# Minibinder variants against an archaeal methyltransferase

An arginine projects from a helix of the target, bringing positive charge to a site otherwise rich in hydrophobic side chains, with a loop of proline, asparagine and valines alongside. The target is an archaeal methylated-DNA--[protein]-cysteine S-methyltransferase, a DNA repair protein, and the binder is a helical minibinder of 78 residues. All structures and binding outcomes here are predictions, with no experiments behind them.

Target sequence: MKMSMDEEMSIMVYRLVSMVPKGRVCTYSDLARALGKPKAYRLVGRILNKNPNPVVVPCHRVVRSDGRVGGYMHGYEAKRMLLEGEGIRIDGKGLIVDFDSVRFRLDKINK

Starting binder: MTSAELRKYSWSELERMLEEAKRQGKGMLGFKILSMLHQKAGEALRKYGTEEDRRQFERVKREFKEFLDAVAKRLLAR

The predicted pose of the binder on its target:
């Protein structure tokens, strides 16, 4: 039995997300670009919703490119609590305060 | 098999299931089993804190990272 392309893509997404440090975030579109598929950010979102172990793969650290926290497999409030517990400030509208300062650049990891 | 279903198995059952998944080339199942072992090892380390718990946690953490890196290398080689 061989992994399907969809399974390999999922594991690659989980690997990239695992590289995001505590207290930092990346975006769905950053992940899509890092995979060489810049238009596939909705697929990335679906892959993250199927994350088999959010304790080990920190998909709560993936947010929207506009700085909004966005959805999460266990609900928005759980995501907010995890991010705030890591020192990320979120306003009453669900926007990350000082988003650029906490944004982790995936495109500068390799090489 | 779902991650929720995996939570119910014992450590030794998960290790046996992992070896079978590796033998059959079932990569996503292997990923799910390794991530569950990693979570369980972390829980044991936090609850009991023995040196054996620490060694087991570090071993599983290393195996999980090696698995992810192996998948990434296969994708990049295509």
């Amino acid at each position: 039995m061989k992994m399907s392309m969809d399974e390999e893509m999922s594991i690659m997404v989980y690997r990239l997300v695992s590289m995001v440090p505590k207290g930092r975030v990346c975006t769905y579109s950053d992940l899509a670009r890092a995979l060489g598929k810049p238009k596939a950010y909705r697929l990335v979102g679906r892959i993250l919703n199927k994350n088999p172990n959010p304790v080990v793969v920190p998909c709560h650290r993936v947010v929207r490119s506009d700085g909004r926290v966005g959805g999460y497999m266990h609900g928005y409030e759980a995501k907010r609590m995890l991010l705030e517990g890591e020192g990320i400030r979120i306003d009453g509208k669900g926007l990350i305060v000082d988003f650029d300062s906490v944004r982790f650049r995936l495109d500068k990891i390799n090489k | 098999m779902t991650s929720a279903e995996l939570r119910k198995y014992s450590w030794s059952e998960l290790e046996r299931m992992l070896e079978e998944a590796k033998r059959q080339g079932k990569g996503m199942l292997g990923f799910k089993i390794l991530s569950m072992l990693h979570q369980k090892a972390g829980e044991a380390l936090r609850k009991y804190g023995t040196e054996e718990d620490r060694r087991q946690f570090e071993r599983v953490k290393r195996e999980f990272k090696e698995f992810l890196d192996a998948v990434a290398k296969r994708l990049l080689a295509r």

At the start, binder helices 3 and 4 lie against the target helix bearing Ile11, Tyr14 and Arg15, and against the target loop around Pro52 to Val56. Each step makes one mutation in the current lead, the best design so far, and is compared with it.

## Step 1: Gln39 to Phe

Binder Gln39, in helix 3, only grazes target Asn53. The predicted outcome of changing it to Phe is no real change in binding. The ring rests against target Val55, and binder Gly25 gains a backbone hydrogen bond with target Lys2, but these contacts apparently add little. The starting design remains the current lead.

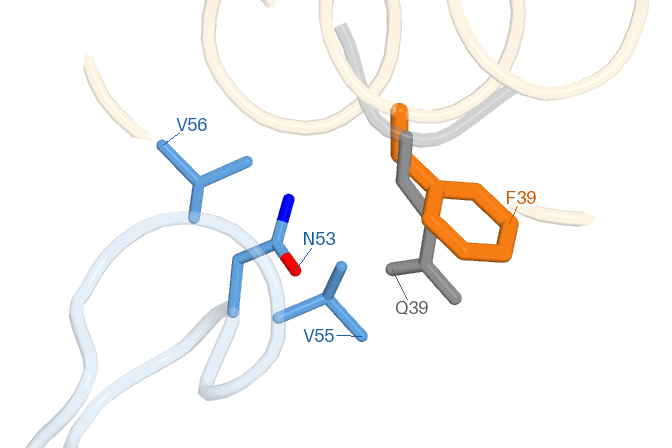
Gln39 to Phe, with the old side chain in gray, the new one in orange, and target Asn53, Val55 and Val56 in blue. Throughout, dashed lines are the polar contacts of just the one model drawn; only those that persist from model to model count as bonds in the text.

## Step 2: Ser3 to Met

Binder Ser3, in helix 1, hydrogen bonds to the backbone of target Pro52. When Met is introduced, the modelled complex is far tighter.

Met gives up the hydrogen bond and lies against the proline. Binder Lys26, Ser35 and Phe64 gain contact with target Lys2, Pro52 and Val57, respectively, while binder Ala72 loses target Met12. Covering the nonpolar proline ring is probably worth more than a hydrogen bond that water can replace. The mutation is kept.

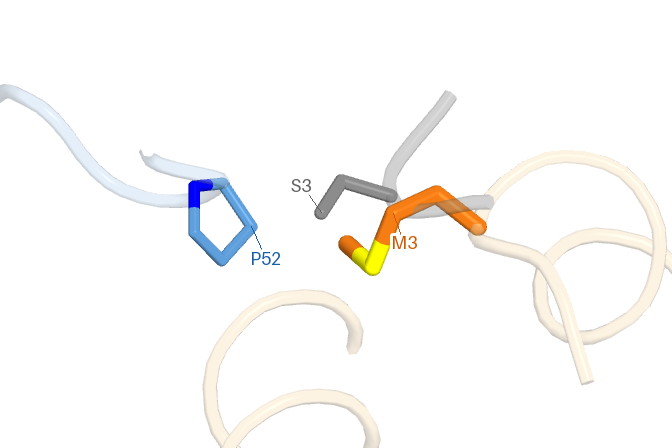
Ser3 to Met, beside target Pro52.

## Step 3: Lys26 to Asp

Binder Lys26, in the loop before helix 3, lies against target Lys2. Mutation to Asp is predicted to strengthen binding. Asp keeps that contact, and binder Met28 now reaches target Met3. The likely benefit is that a negative charge replaces a positive one beside the target lysine. Asp26 joins the current lead.

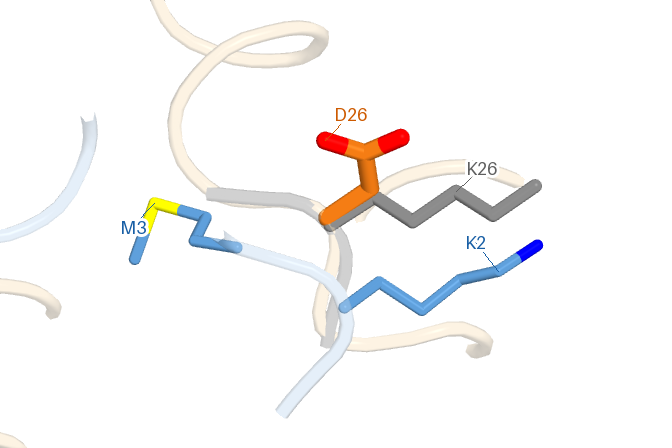
Lys26 to Asp, with target Lys2 and Met3.

## Step 4: Gln24 to Asp

Binder Gln24, in helix 2, has marginal contact with target Lys2. Predicted binding after mutation to Asp remains comparable. Asp is just as peripheral, perhaps too loosely associated with the lysine for its charge to matter. Gln24 stays.

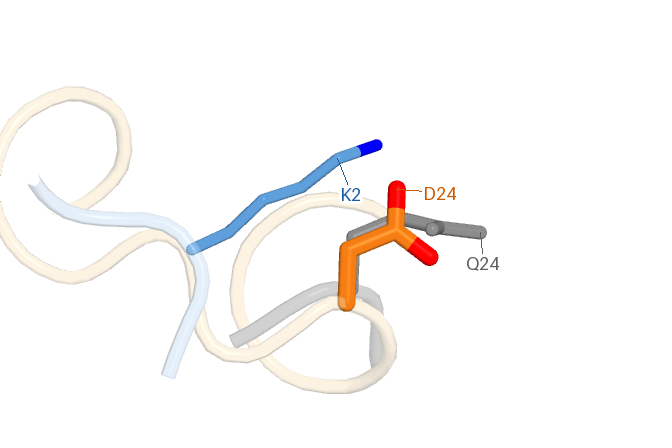
Gln24 to Asp, near target Lys2.

## Step 5: Lys73 to Asp

Binder Lys73, in helix 4, brushes target Arg15. The short version for Asp here: better binding is expected.

Asp73 forms a salt bridge with the arginine. Binder Asp69, already paired with it, adds a backbone hydrogen bond and closer packing, although binder Phe31 loses target Val57. Turning a likely repulsion into an attraction plausibly explains the gain, and the mutation is carried forward.

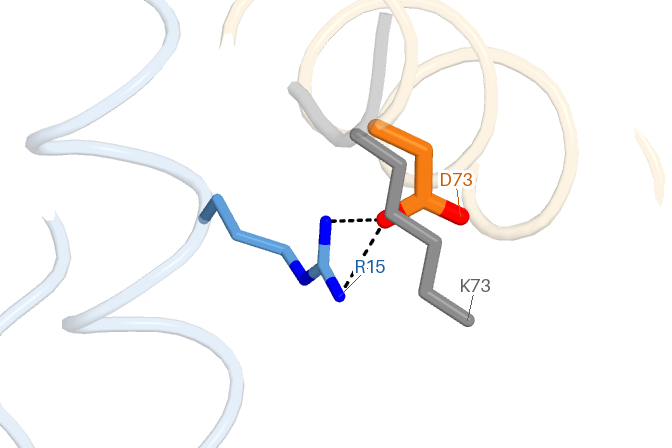
Lys73 to Asp, beside target Arg15.

## Step 6: Asp26 to Pro

Binder Asp26 sits in its loop against target Lys2. The computed outcome of mutating it to Pro is a loss of binding.

Pro only skims target Met1 and Met3. Target Met3 trades binder Met28 for binder Val71, and binder Leu75 loses target Met1. Proline removes the negative charge and restricts the backbone, either of which could unsettle the fit to the target's N-terminus. Asp26 stays.

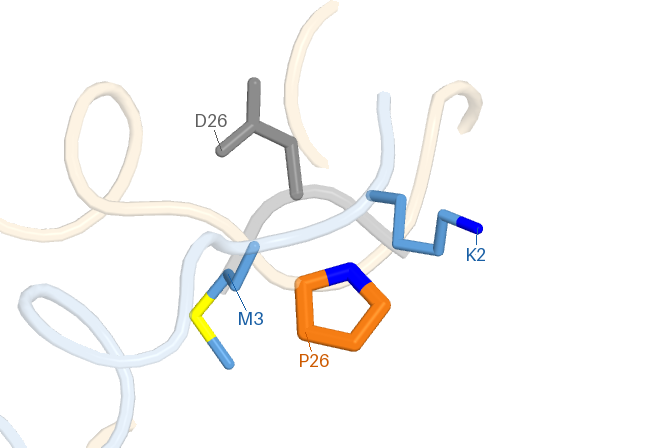
Asp26 to Pro, with target Lys2 and Met3.

## Step 7: Phe64 to Tyr

Binder Phe64, in helix 4, contacts target Asn53, Val56 and Val57. When Tyr is introduced, the predicted complex is far weaker.

Tyr keeps target Asn53 and Val56 but loses Val57. Binder Phe31 and His38 gain contacts on that loop, while binder Asp26 loses target Lys2 and binder Asp69 loosens its hold on target Arg15. There may be no room for the added hydroxyl, forcing the binder to shift. The mutation is dropped.

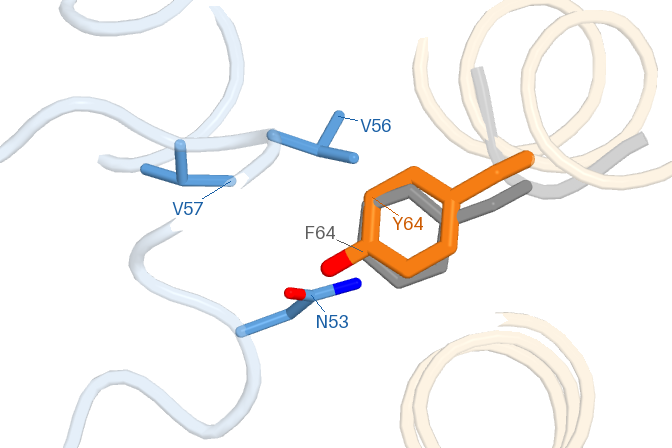
Phe64 to Tyr, with target Asn53, Val56 and Val57.

## Step 8: Leu76 to Tyr

Binder Leu76, late in helix 4, rests on target Met12 and Ile109. Mutation to Tyr is predicted to weaken binding. Tyr retains target Met12 but exchanges Ile109 for Asn110, and binder Leu75 loses target Met1. The longer, more polar side chain seems a poorer match for this hydrophobic patch. Leu76 stays.

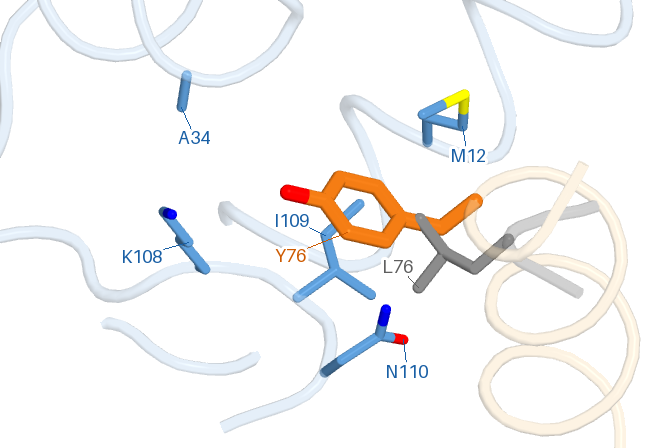
Leu76 to Tyr, among target residues including Met12, Ile109 and Asn110.

## Step 9: Lys65 to Glu

Binder Lys65, in helix 4, lies along target Val56. Modelled binding after mutation to Glu remains comparable. Glu holds the same contact, which suggests that the side chain's carbon stem matters more than the charge at its tip. The current lead is unchanged.

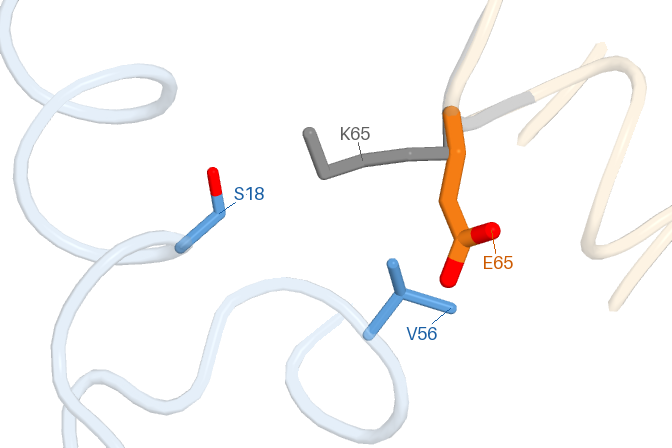
Lys65 to Glu, with target Ser18 and Val56.

## Step 10: Leu68 to Asp

Binder Leu68, in helix 4, nestles among target Ile11, Tyr14 and Arg15. The short version for Asp here: far worse predicted binding.

The binder can no longer be placed reliably on the target, so there are no new contacts to interpret. Burying a carboxylate among nonpolar groups probably costs more than the nearby arginine can repay. Leu68 stays.

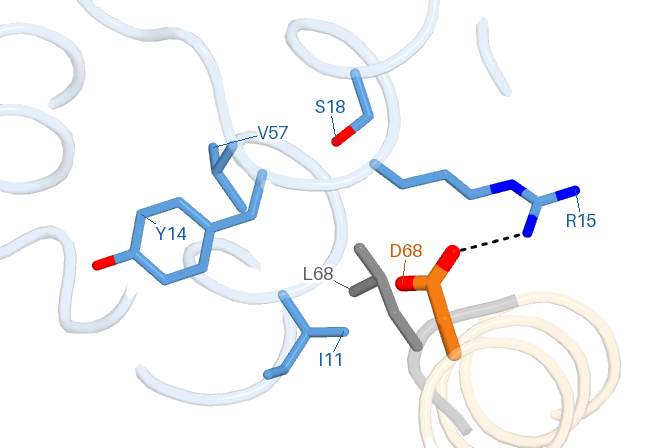
Leu68 to Asp, with target residues including Ile11, Tyr14 and Arg15.

## Step 11: Leu68 to Val

Binder Leu68, still against target Ile11, Tyr14 and Arg15, now becomes Val. The predicted outcome is a loss of binding.

Val reaches only the arginine. Binder His38 gains target Val56, but binder Asp69 loses its packing and backbone hydrogen bond with target Arg15, and binder Leu75 loses target Met1. Though hydrophobic, Val appears too short to fill the space. It is not kept.

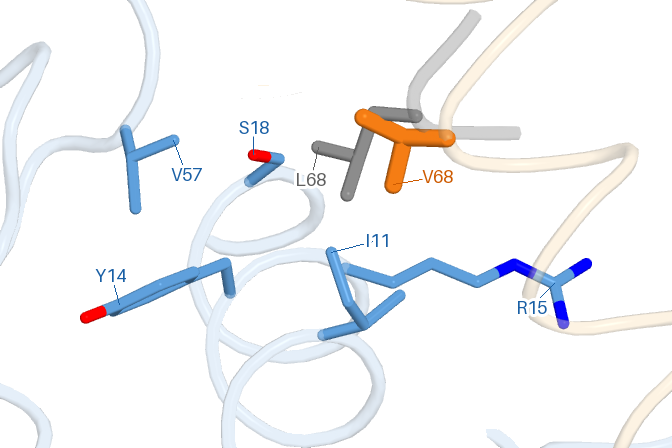
Leu68 to Val, with target residues including Ile11, Tyr14 and Arg15.

## Step 12: Leu68 to Tyr

Binder Leu68 again starts among target Ile11, Tyr14 and Arg15. When Tyr is introduced, the computed complex is far weaker.

The ring keeps target Arg15, meets Val56 and hydrogen bonds to Ser18, but leaves Ile11 and Tyr14. Binder Asp69 also packs less closely on the arginine. Tyr seems too large for the leucine's niche, and its new hydrogen bond apparently cannot compensate. Leu68 stays.

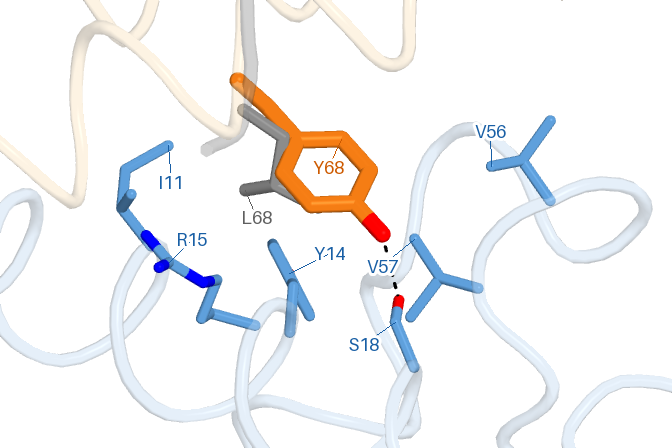
Leu68 to Tyr, with target Ile11, Tyr14, Arg15, Ser18, Val56 and Val57.

## Step 13: Lys61 to Asn

Binder Lys61, in helix 4, makes only glancing contact with target Val56. Mutation to Asn is predicted to weaken binding greatly. No dependable bound arrangement emerges, and the original contact does not explain so large an effect. Asn's low helix propensity may contribute. Lys61 stays.

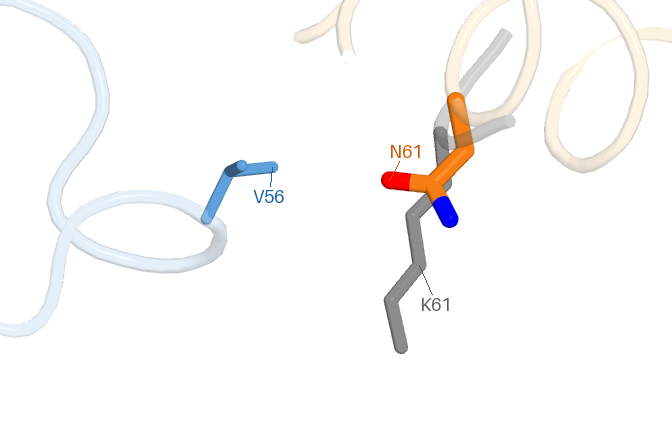
Lys61 to Asn, near target Val56.

## Step 14: Gly25 to Trp

Binder Gly25, a loop residue, shares a backbone-to-backbone hydrogen bond with target Lys2. Predicted binding deteriorates after mutation to Trp.

The hydrogen bond survives, Trp meets target Met1, and binder Phe31 gains target Val57, so the contacts do not account for the decline. The loop may need a conformation that comes more easily to glycine. Gly25 stays.

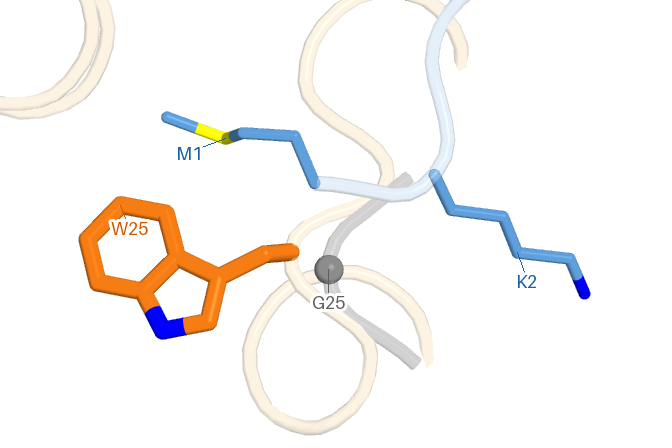
Gly25 to Trp, with target Met1 and Lys2.

## Step 15: Phe57 to Tyr

Binder Phe57, in helix 4, has no persistent contact with the target. The short version for Tyr here: better binding is predicted. Tyr just reaches target Val55, too lightly to explain the gain, though a hydroxyl may suit this edge of the interface. Tyr57 joins the current lead.

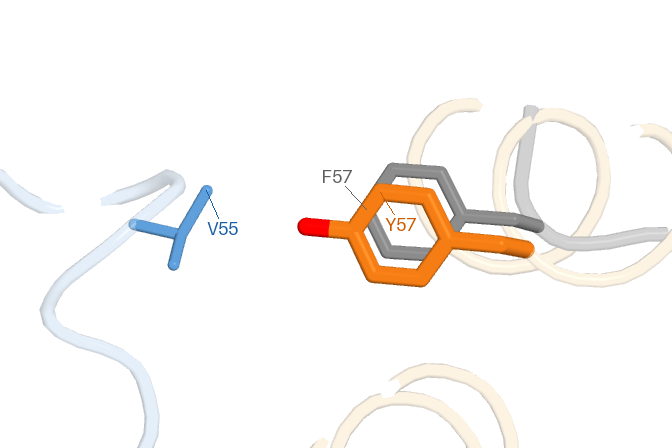
Phe57 to Tyr, near target Val55.

## Step 16: Phe64 to Ala

Binder Phe64 still lies against target Asn53, Val56 and Val57. The predicted outcome of mutating it to Ala is a gain in binding.

Ala only grazes target Asn53 and Val56. Binder Phe31 trades target Ile11 for Val56, binder Met28 gains target Tyr14, and binder Asp26 comes near the like-charged target Glu7. Removing the ring may let helix 3 settle differently against the target. Crowding here would fit the predicted order of Ala, then Phe, then Tyr. Ala64 is kept.

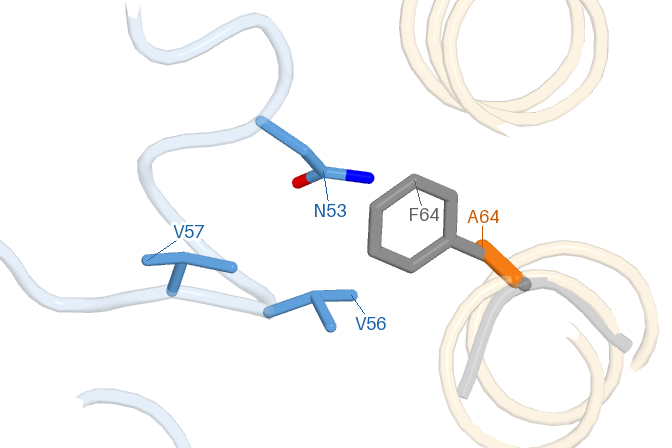
Phe64 to Ala, with target Asn53, Val56 and Val57.

## Step 17: Met28 to Val

Binder Met28, in helix 3, spans target Met3, Glu7, Ile11 and Tyr14. When Val is introduced, the modelled complex is about as tight as before. Val retains only target Glu7 and Ile11, suggesting that methionine's extra reach is dispensable. Met28 stays.

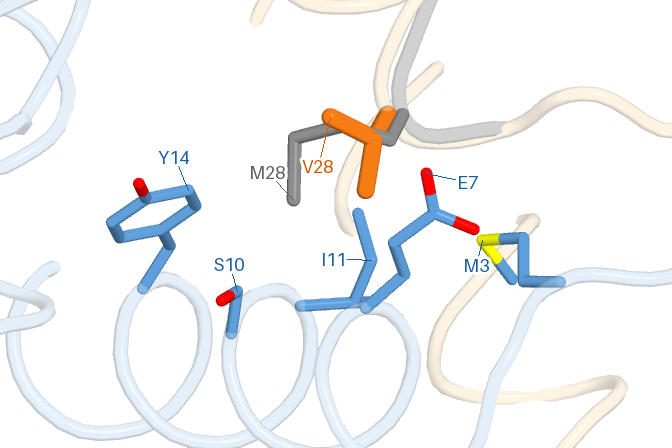
Met28 to Val, with target Met3, Glu7, Ser10, Ile11 and Tyr14.

## The resulting design

The best design overall carries Ser3 to Met, Lys26 to Asp, Phe57 to Tyr, Phe64 to Ala and Lys73 to Asp. It is predicted to bind far better than the start, with a confidently modelled interface.

Final binder: MTMAELRKYSWSELERMLEEAKRQGDGMLGFKILSMLHQKAGEALRKYGTEEDRRQYERVKREAKEFLDAVADRLLAR

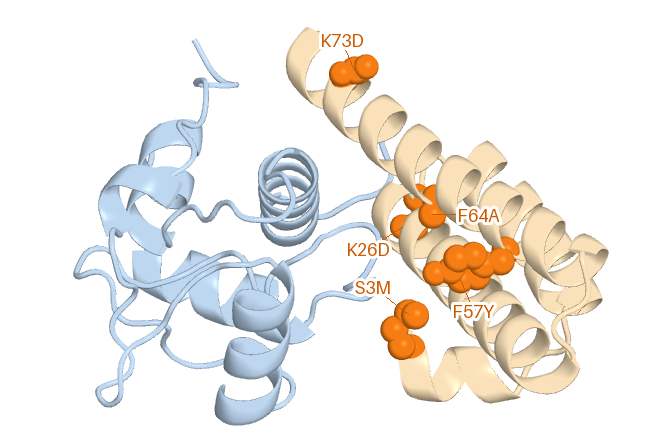
The whole final complex, with the target in pale blue, the binder in pale orange, and side chains that differ from the start as orange spheres.

## What this target wants from a binder

Along the target helix, the predictions favor hydrophobic side chains of matched size. Binder Leu68 fits target Ile11, Tyr14 and Arg15 better than the charged, shorter or aromatic alternatives tried, and binder Leu76 is preferred to Tyr beside target Met12 and Ile109. Binder position 28 accepts Met or Val. Around target Arg15, the predictions favor acids that can form salt bridges, as binder Asp69 and Asp73 do.

At the target loop, they favor Met at binder position 3 to cover target Pro52, a small residue at binder position 64, and Tyr at 57. Binder Phe31, Ser35 and His38 also engage this loop, while binder Val71, Ala72, Leu75 and Arg78 line the target helix, though no step tests them. Near target Lys2, the preferred binder loop has Gly25 and Asp26.

The predictions argue against lysine at binder positions 26 and 73, where it faces positive charge, and against Trp at 25, Pro at 26, Asn at 61 and Tyr at 64. Overall, they reward matching shape and charge more consistently than added bulk or extra contacts.